Mutating a minibinder against a Nocardia DUF306 protein

The target is a DUF306 domain-containing protein from Nocardia.

Target sequence: MGTMIHRVATGLGIAVLLTGCQSADHASVSPSPTTVASHPVDTTPVGATWNVPKAFLGQWKGDAVNGPAITMSIGAGKNSEEIATTSTVDRQSGNRCEHAQRVILVTETELTFSARLLGGAGCAADGATTIVDLRPDGALDYTAPAGPTGTITAVLRRTP

Starting minibinder: NPEATFDEEFRRQLRRNFRQFRELMRSFFEHRAAAAAAAGAEEPPLDEIEYRLLRKIRRQYRQFIELLLELYRQRRARQ

All structures and binding outcomes here are computed predictions, judged by how a model scores the interface.

The first variant, F29V, is level with the starting design by the score. Neither phenylalanine nor valine at this position in the binder's first helix keeps steady contact with the target, which may be why the smaller side chain makes little difference. The starting design remains the current lead.

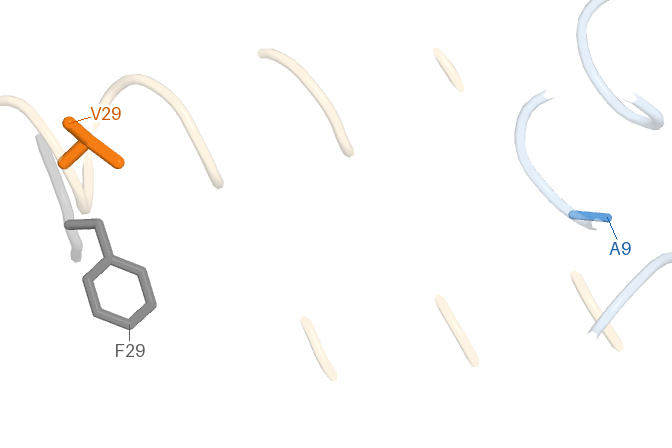
F29V near target Ala9, with the old side chain gray, the new one orange and target residues blue. Only one of the repeated predictions is pictured each time, with dashes for its possible hydrogen bonds; some don't hold up in repeat predictions, and the text doesn't count them.

S27L/H31K also scores about even and is set aside. In the first helix, Leu27 packs against target Ile104, which serine only grazed, and Lys31 hydrogen-bonds to the backbone of target Pro148. Binder Gln20 loses its packing on target Leu105, however, so gains and losses may cancel.

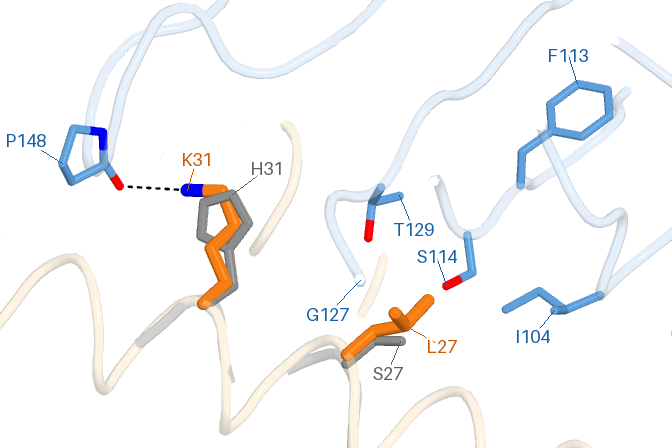
S27L/H31K with target Ile104, Gly127, Thr129 and Pro148.

By the score, Q20F/S27E/D47L is far inferior to the current lead. Binder Gln20 had rested on target Leu105, while Ser27 and the loop residue Asp47 made only glancing contacts. The model cannot place this variant reliably, leaving the responsible mutation unknown.

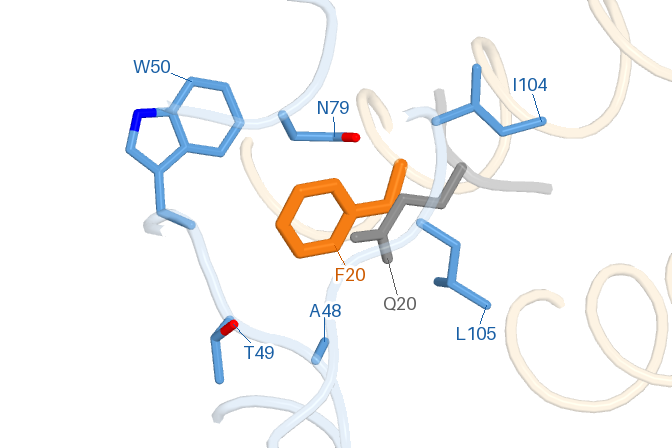
Q20F with target Trp50, Asn79, Ile104 and Leu105.

F6Y/L14I leaves the score essentially unchanged and is not kept. In the first helix, Tyr6 picks up target Ala37, while Ile14 lacks the contact leucine made with target Leu18. That hydrophobic contact appears replaceable.

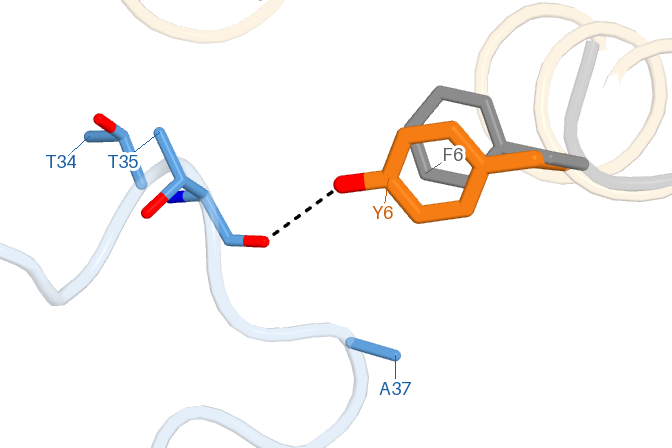
F6Y with target Thr34, Thr35 and Ala37.

F29Y/Q60G scores as inferior. Binder position 29 still makes no steady contact, and Gly60 gives up the glutamine's light touch on target Leu105. Glycine's flexibility could weaken the second helix, though its effect is not separated from the tyrosine's.

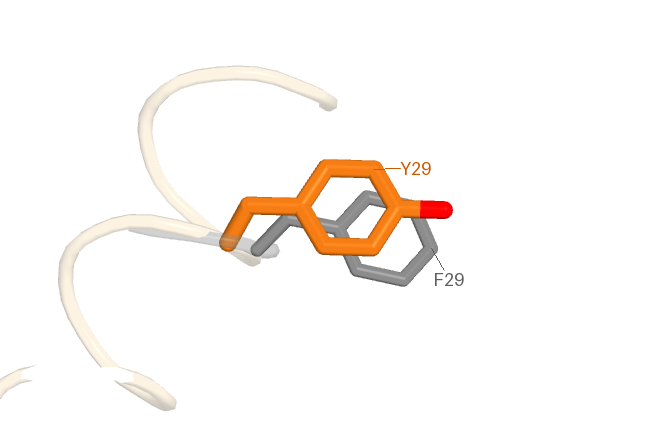
F29Y, with no target residue close enough to draw.

With R11M, the score is much the same, and the current lead stays. Neither side chain engages the target steadily from this spot in the first helix, so the positive charge seems dispensable.

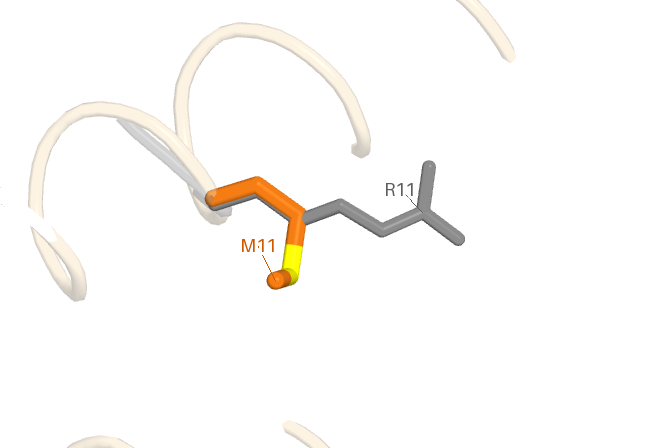
R11M, with no target residue in range.

L14H/L53M is inferior by the score. Binder His14 loses target Leu18, Met53 in the second helix retains the leucine's packing on target Thr129, and Gln20 comes away from target Leu105. Since the earlier Ile14 variant lost Leu18 without penalty, that loss alone is an unlikely explanation.

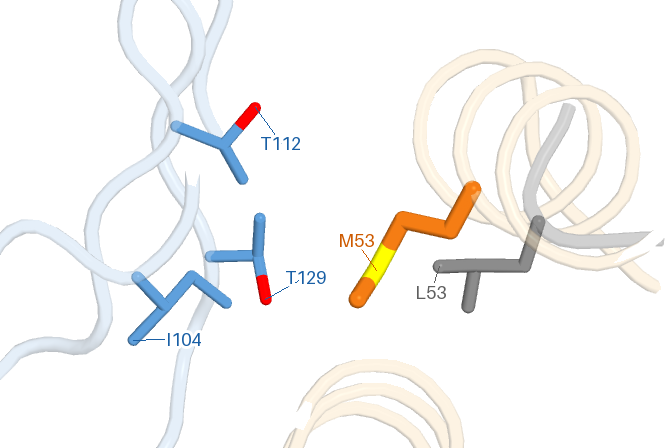
L53M with target Ile104, Thr112 and Thr129.

R52M is superior by the score and becomes the current lead. In the second helix, arginine formed salt bridges with target Glu110 and Asp133 and packed on Ile131. Methionine keeps Ile131 and adds target Thr143. As the pose shifts, binder Arg59 pairs with Glu110, Lys56 packs on Ile131 and Leu24 reaches target Thr112, although Gln63 loses a hydrogen bond to the backbone of target Val46. A flexible nonpolar side chain plausibly suits this strand surface, with neighboring binder residues satisfying the acidic groups.

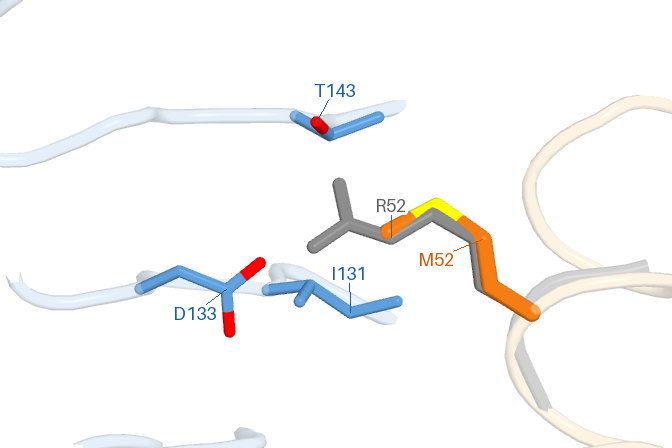
R52M with target Ile131, Asp133 and Thr143.

Added to that design, Q20M/E43D proves superior by the score and is carried forward. Binder Gln20 had hydrogen-bonded to target Asn79 and the Thr49 backbone, and packed on Trp50, Asn79 and Leu105. Met20 gives up the hydrogen bonds and lies against target Ala48, Asn79 and Leu105. Binder loop position 43 has no steady contact either way. Methionine may be cheaper to bury than a polar amide, but the two mutations are not tested separately.

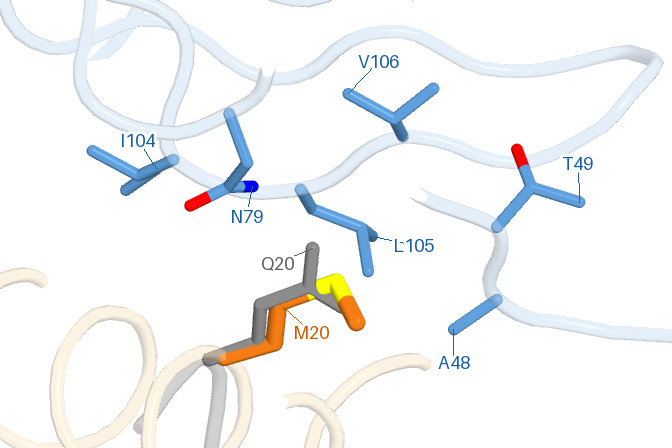
Q20M with target Ala48, Thr49, Asn79 and Leu105.

The score rates L24F/Q63E far inferior to the current lead, and no dependable pose emerges. Binder Leu24 had packed on target Leu105 and Thr112, while Gln63 skimmed the target loop from Val46 to Ala48. An aromatic ring may crowd the first site, or a negative charge may be unwelcome at the second.

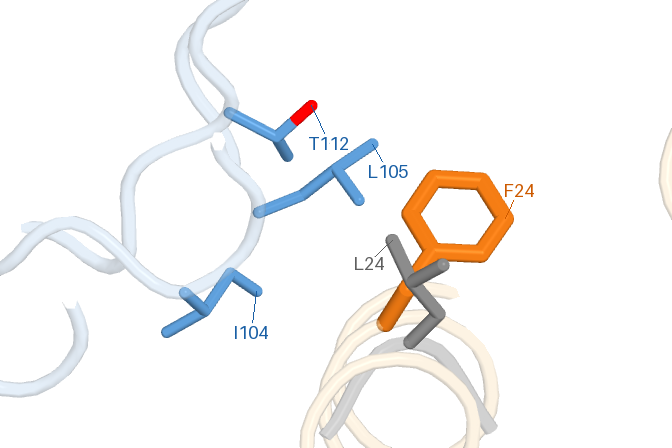
L24F with target Ile104, Leu105 and Thr112.

E3A/R26E comes out inferior by the score. Binder position 3 has no steady contact before or after. Replacing Arg26 removes a like charge near target Arg102, yet glutamate forms no salt bridge, and binder Met20 slips off target Ala48. Relieving an apparent repulsion does not guarantee a gain.

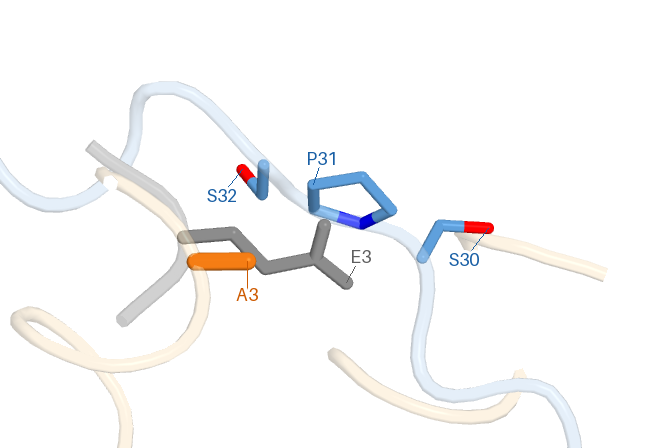
E3A with target Ser30, Pro31 and Ser32.

For E9K/L53G/R78Q, the score is far inferior and the binder's placement is uncertain. Of the three original residues, only Leu53 held steady contact, with target Thr129. Glycine removes that side chain and favors helices poorly, making it the likeliest cause, though an unproven one.

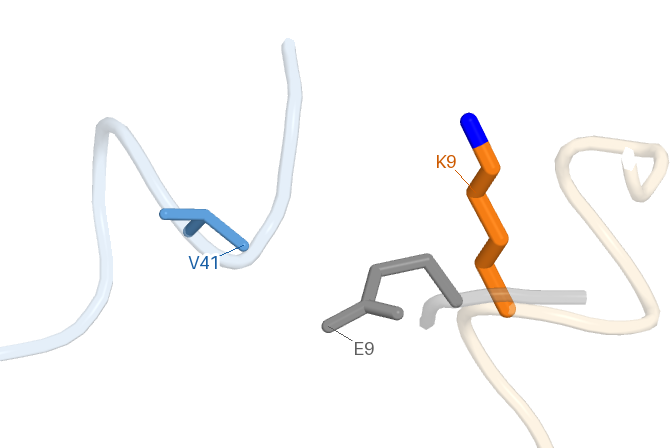
E9K with target Val41.

R16G on its own is far inferior by the score. Arginine in the first helix packed against target Trp50, whereas glycine merely brushes target Thr129 in a shifted pose. Binder Met20 also loses target Ala48, and Gln60 loses target Leu105. The long side chain probably anchors the helix against the tryptophan ring, and glycine may loosen the helix too.

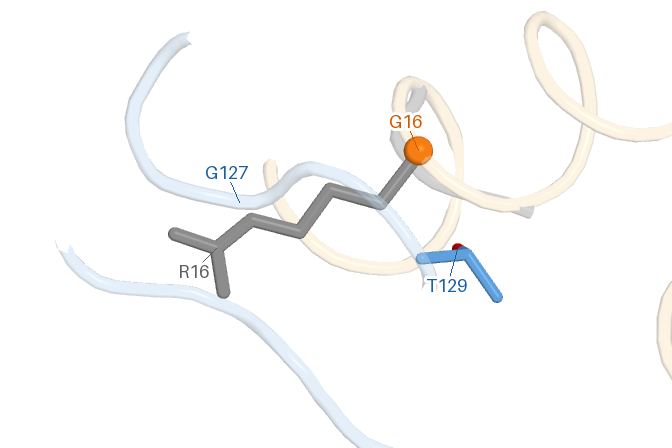
R16G with target Gly127 and Thr129.

Q13R/E23P/E70R likewise scores as far inferior, with no trustworthy pose. Binder Gln13 had no steady contact in the current lead, and Glu70 rested on target Thr43. Glu23 formed a salt bridge with target Arg102 and packed on Ile104. Proline there removes the charge and interrupts helical hydrogen bonding, a plausible source of the drop.

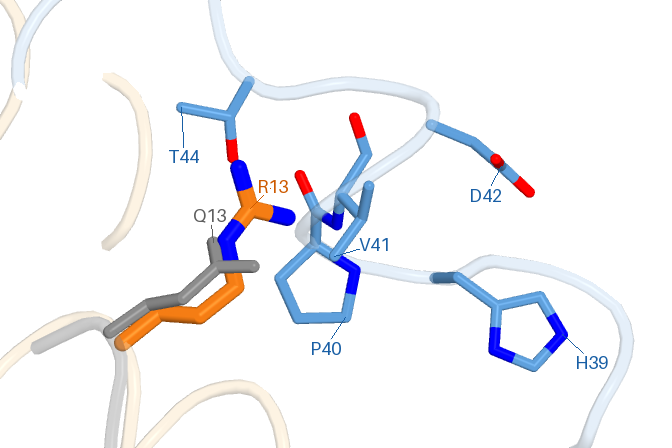
Q13R with target His39 through Asp42, and Thr44.

By the score, E30P/L53T is far inferior, and the model cannot settle on a pose. Binder Glu30 had only grazed target Gly127, while Leu53 packed on target Thr129. Proline may distort the first helix, and the shorter, more polar threonine may pack poorly from the second.

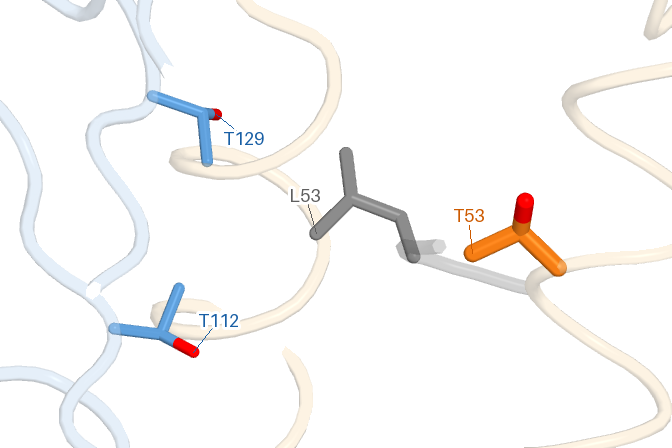
L53T with target Thr112 and Thr129.

F6Y/E23G/Q74A also yields a far inferior score. Binder Tyr6 loses the phenylalanine's contact with target His39, and position 74 stays clear of the target. Gly23 forfeits the salt bridge to target Arg102 and hardly reaches Ile104. An earlier variant tolerated F6Y, which points toward position 23, although the pose was different then.

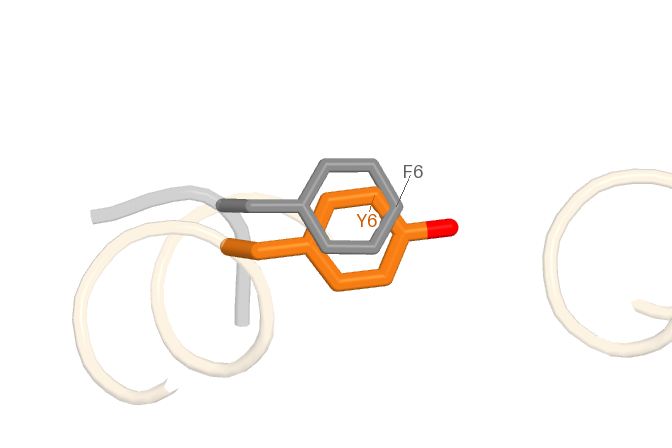
F6Y, with no target residue near enough to show.

L68V ties roughly with the current lead on score and is not adopted. Neither residue makes steady target contact from this part of the second helix. Binder Met20 again loses target Ala48, suggesting that this contact matters little.

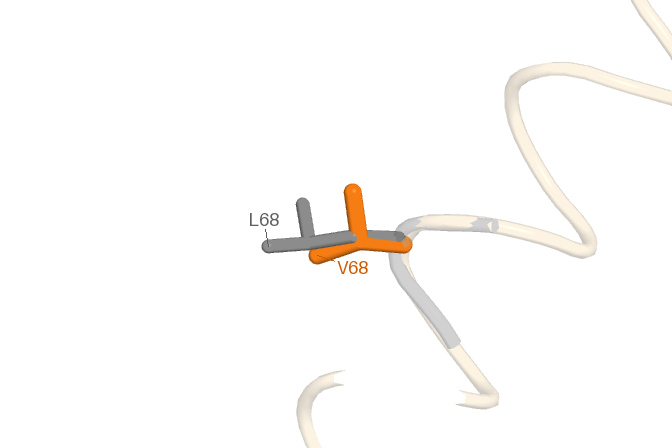
L68V, with no target residue within drawing distance.

K56F/Q63M/E70Y is far inferior by the score and has no reliable pose. In the second helix, Gln63 had a slight contact and Glu70 packed on target Thr43. Lys56 did more, laying its carbon chain on target Leu105 and Ile131 while its amine paired with Glu110 and Asp133. Phenylalanine cannot supply that charge, which may explain the loss, though the other mutations could contribute.

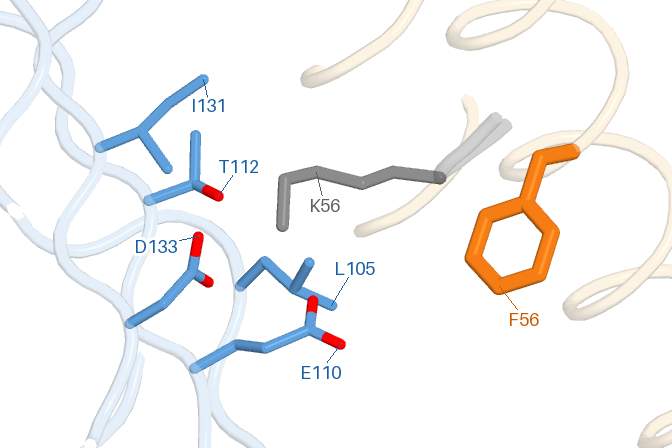
K56F with target Leu105, Glu110, Ile131 and Asp133.

E30T/L54Q/R55L scores as superior and becomes the current lead. Binder Thr30 grazes target Gly127 as glutamate did, and positions 54 and 55 make no steady contact before or after. In the shifted pose, binder Met20 leaves target Ala48, while His31 packs on target Thr129 and hydrogen-bonds to both its side chain and backbone. The benefit appears indirect and cannot be assigned to one mutation.

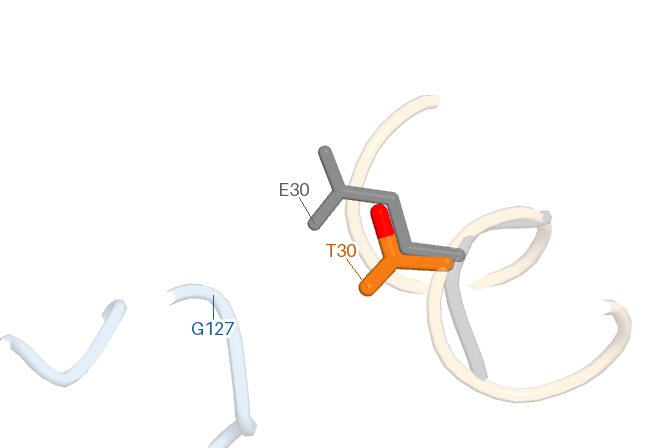
E30T with target Gly127.

The best design combines R52M, Q20M/E43D and E30T/L54Q/R55L. It is far superior to the starting design by the score, and its interface is predicted with confidence.

Final minibinder: NPEATFDEEFRRQLRRNFRMFRELMRSFFTHRAAAAAAAGAEDPPLDEIEYMLQLKIRRQYRQFIELLLELYRQRRARQ

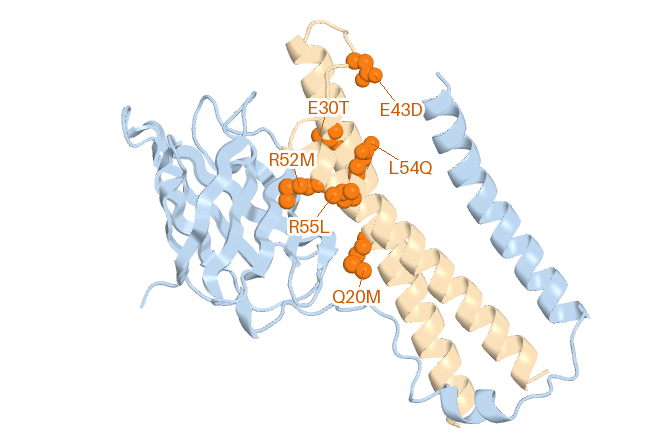
The final complex, with the target pale blue, the binder pale orange and side chains that differ from the start as orange spheres.

Against this target, the predictions favor nonpolar packing across its strands, bordered by complementary charges. Binder Met20 and Leu24 cover target Leu105, Met52 meets Ile131 and Thr143, Leu53 rests on Thr129, and Ile49 spans Thr129, Thr143 through Pro145, and Thr151. Aliphatic side chains or methionine appear to suit these positions.

Around them, the model favors long charged side chains: binder Arg16 against target Trp50, Glu23 opposite target Arg102, and Lys56 and Arg59 opposite target Glu110. Binder His31 supplies hydrogen bonds to target Thr129. The second helix also reaches target Thr10, Ile14, Leu18, Cys21 and Asp25 through Tyr61, Leu68, Tyr72, Arg75 and Arg76, though the value of those final contacts is untested.

The predictions argue against glycine or proline in the binder's helices, shortening Leu53, and aromatic rings at binder positions 20, 24 and 56. Only the penalty for R16G is isolated; the other cautions are inferred from variants carrying several mutations.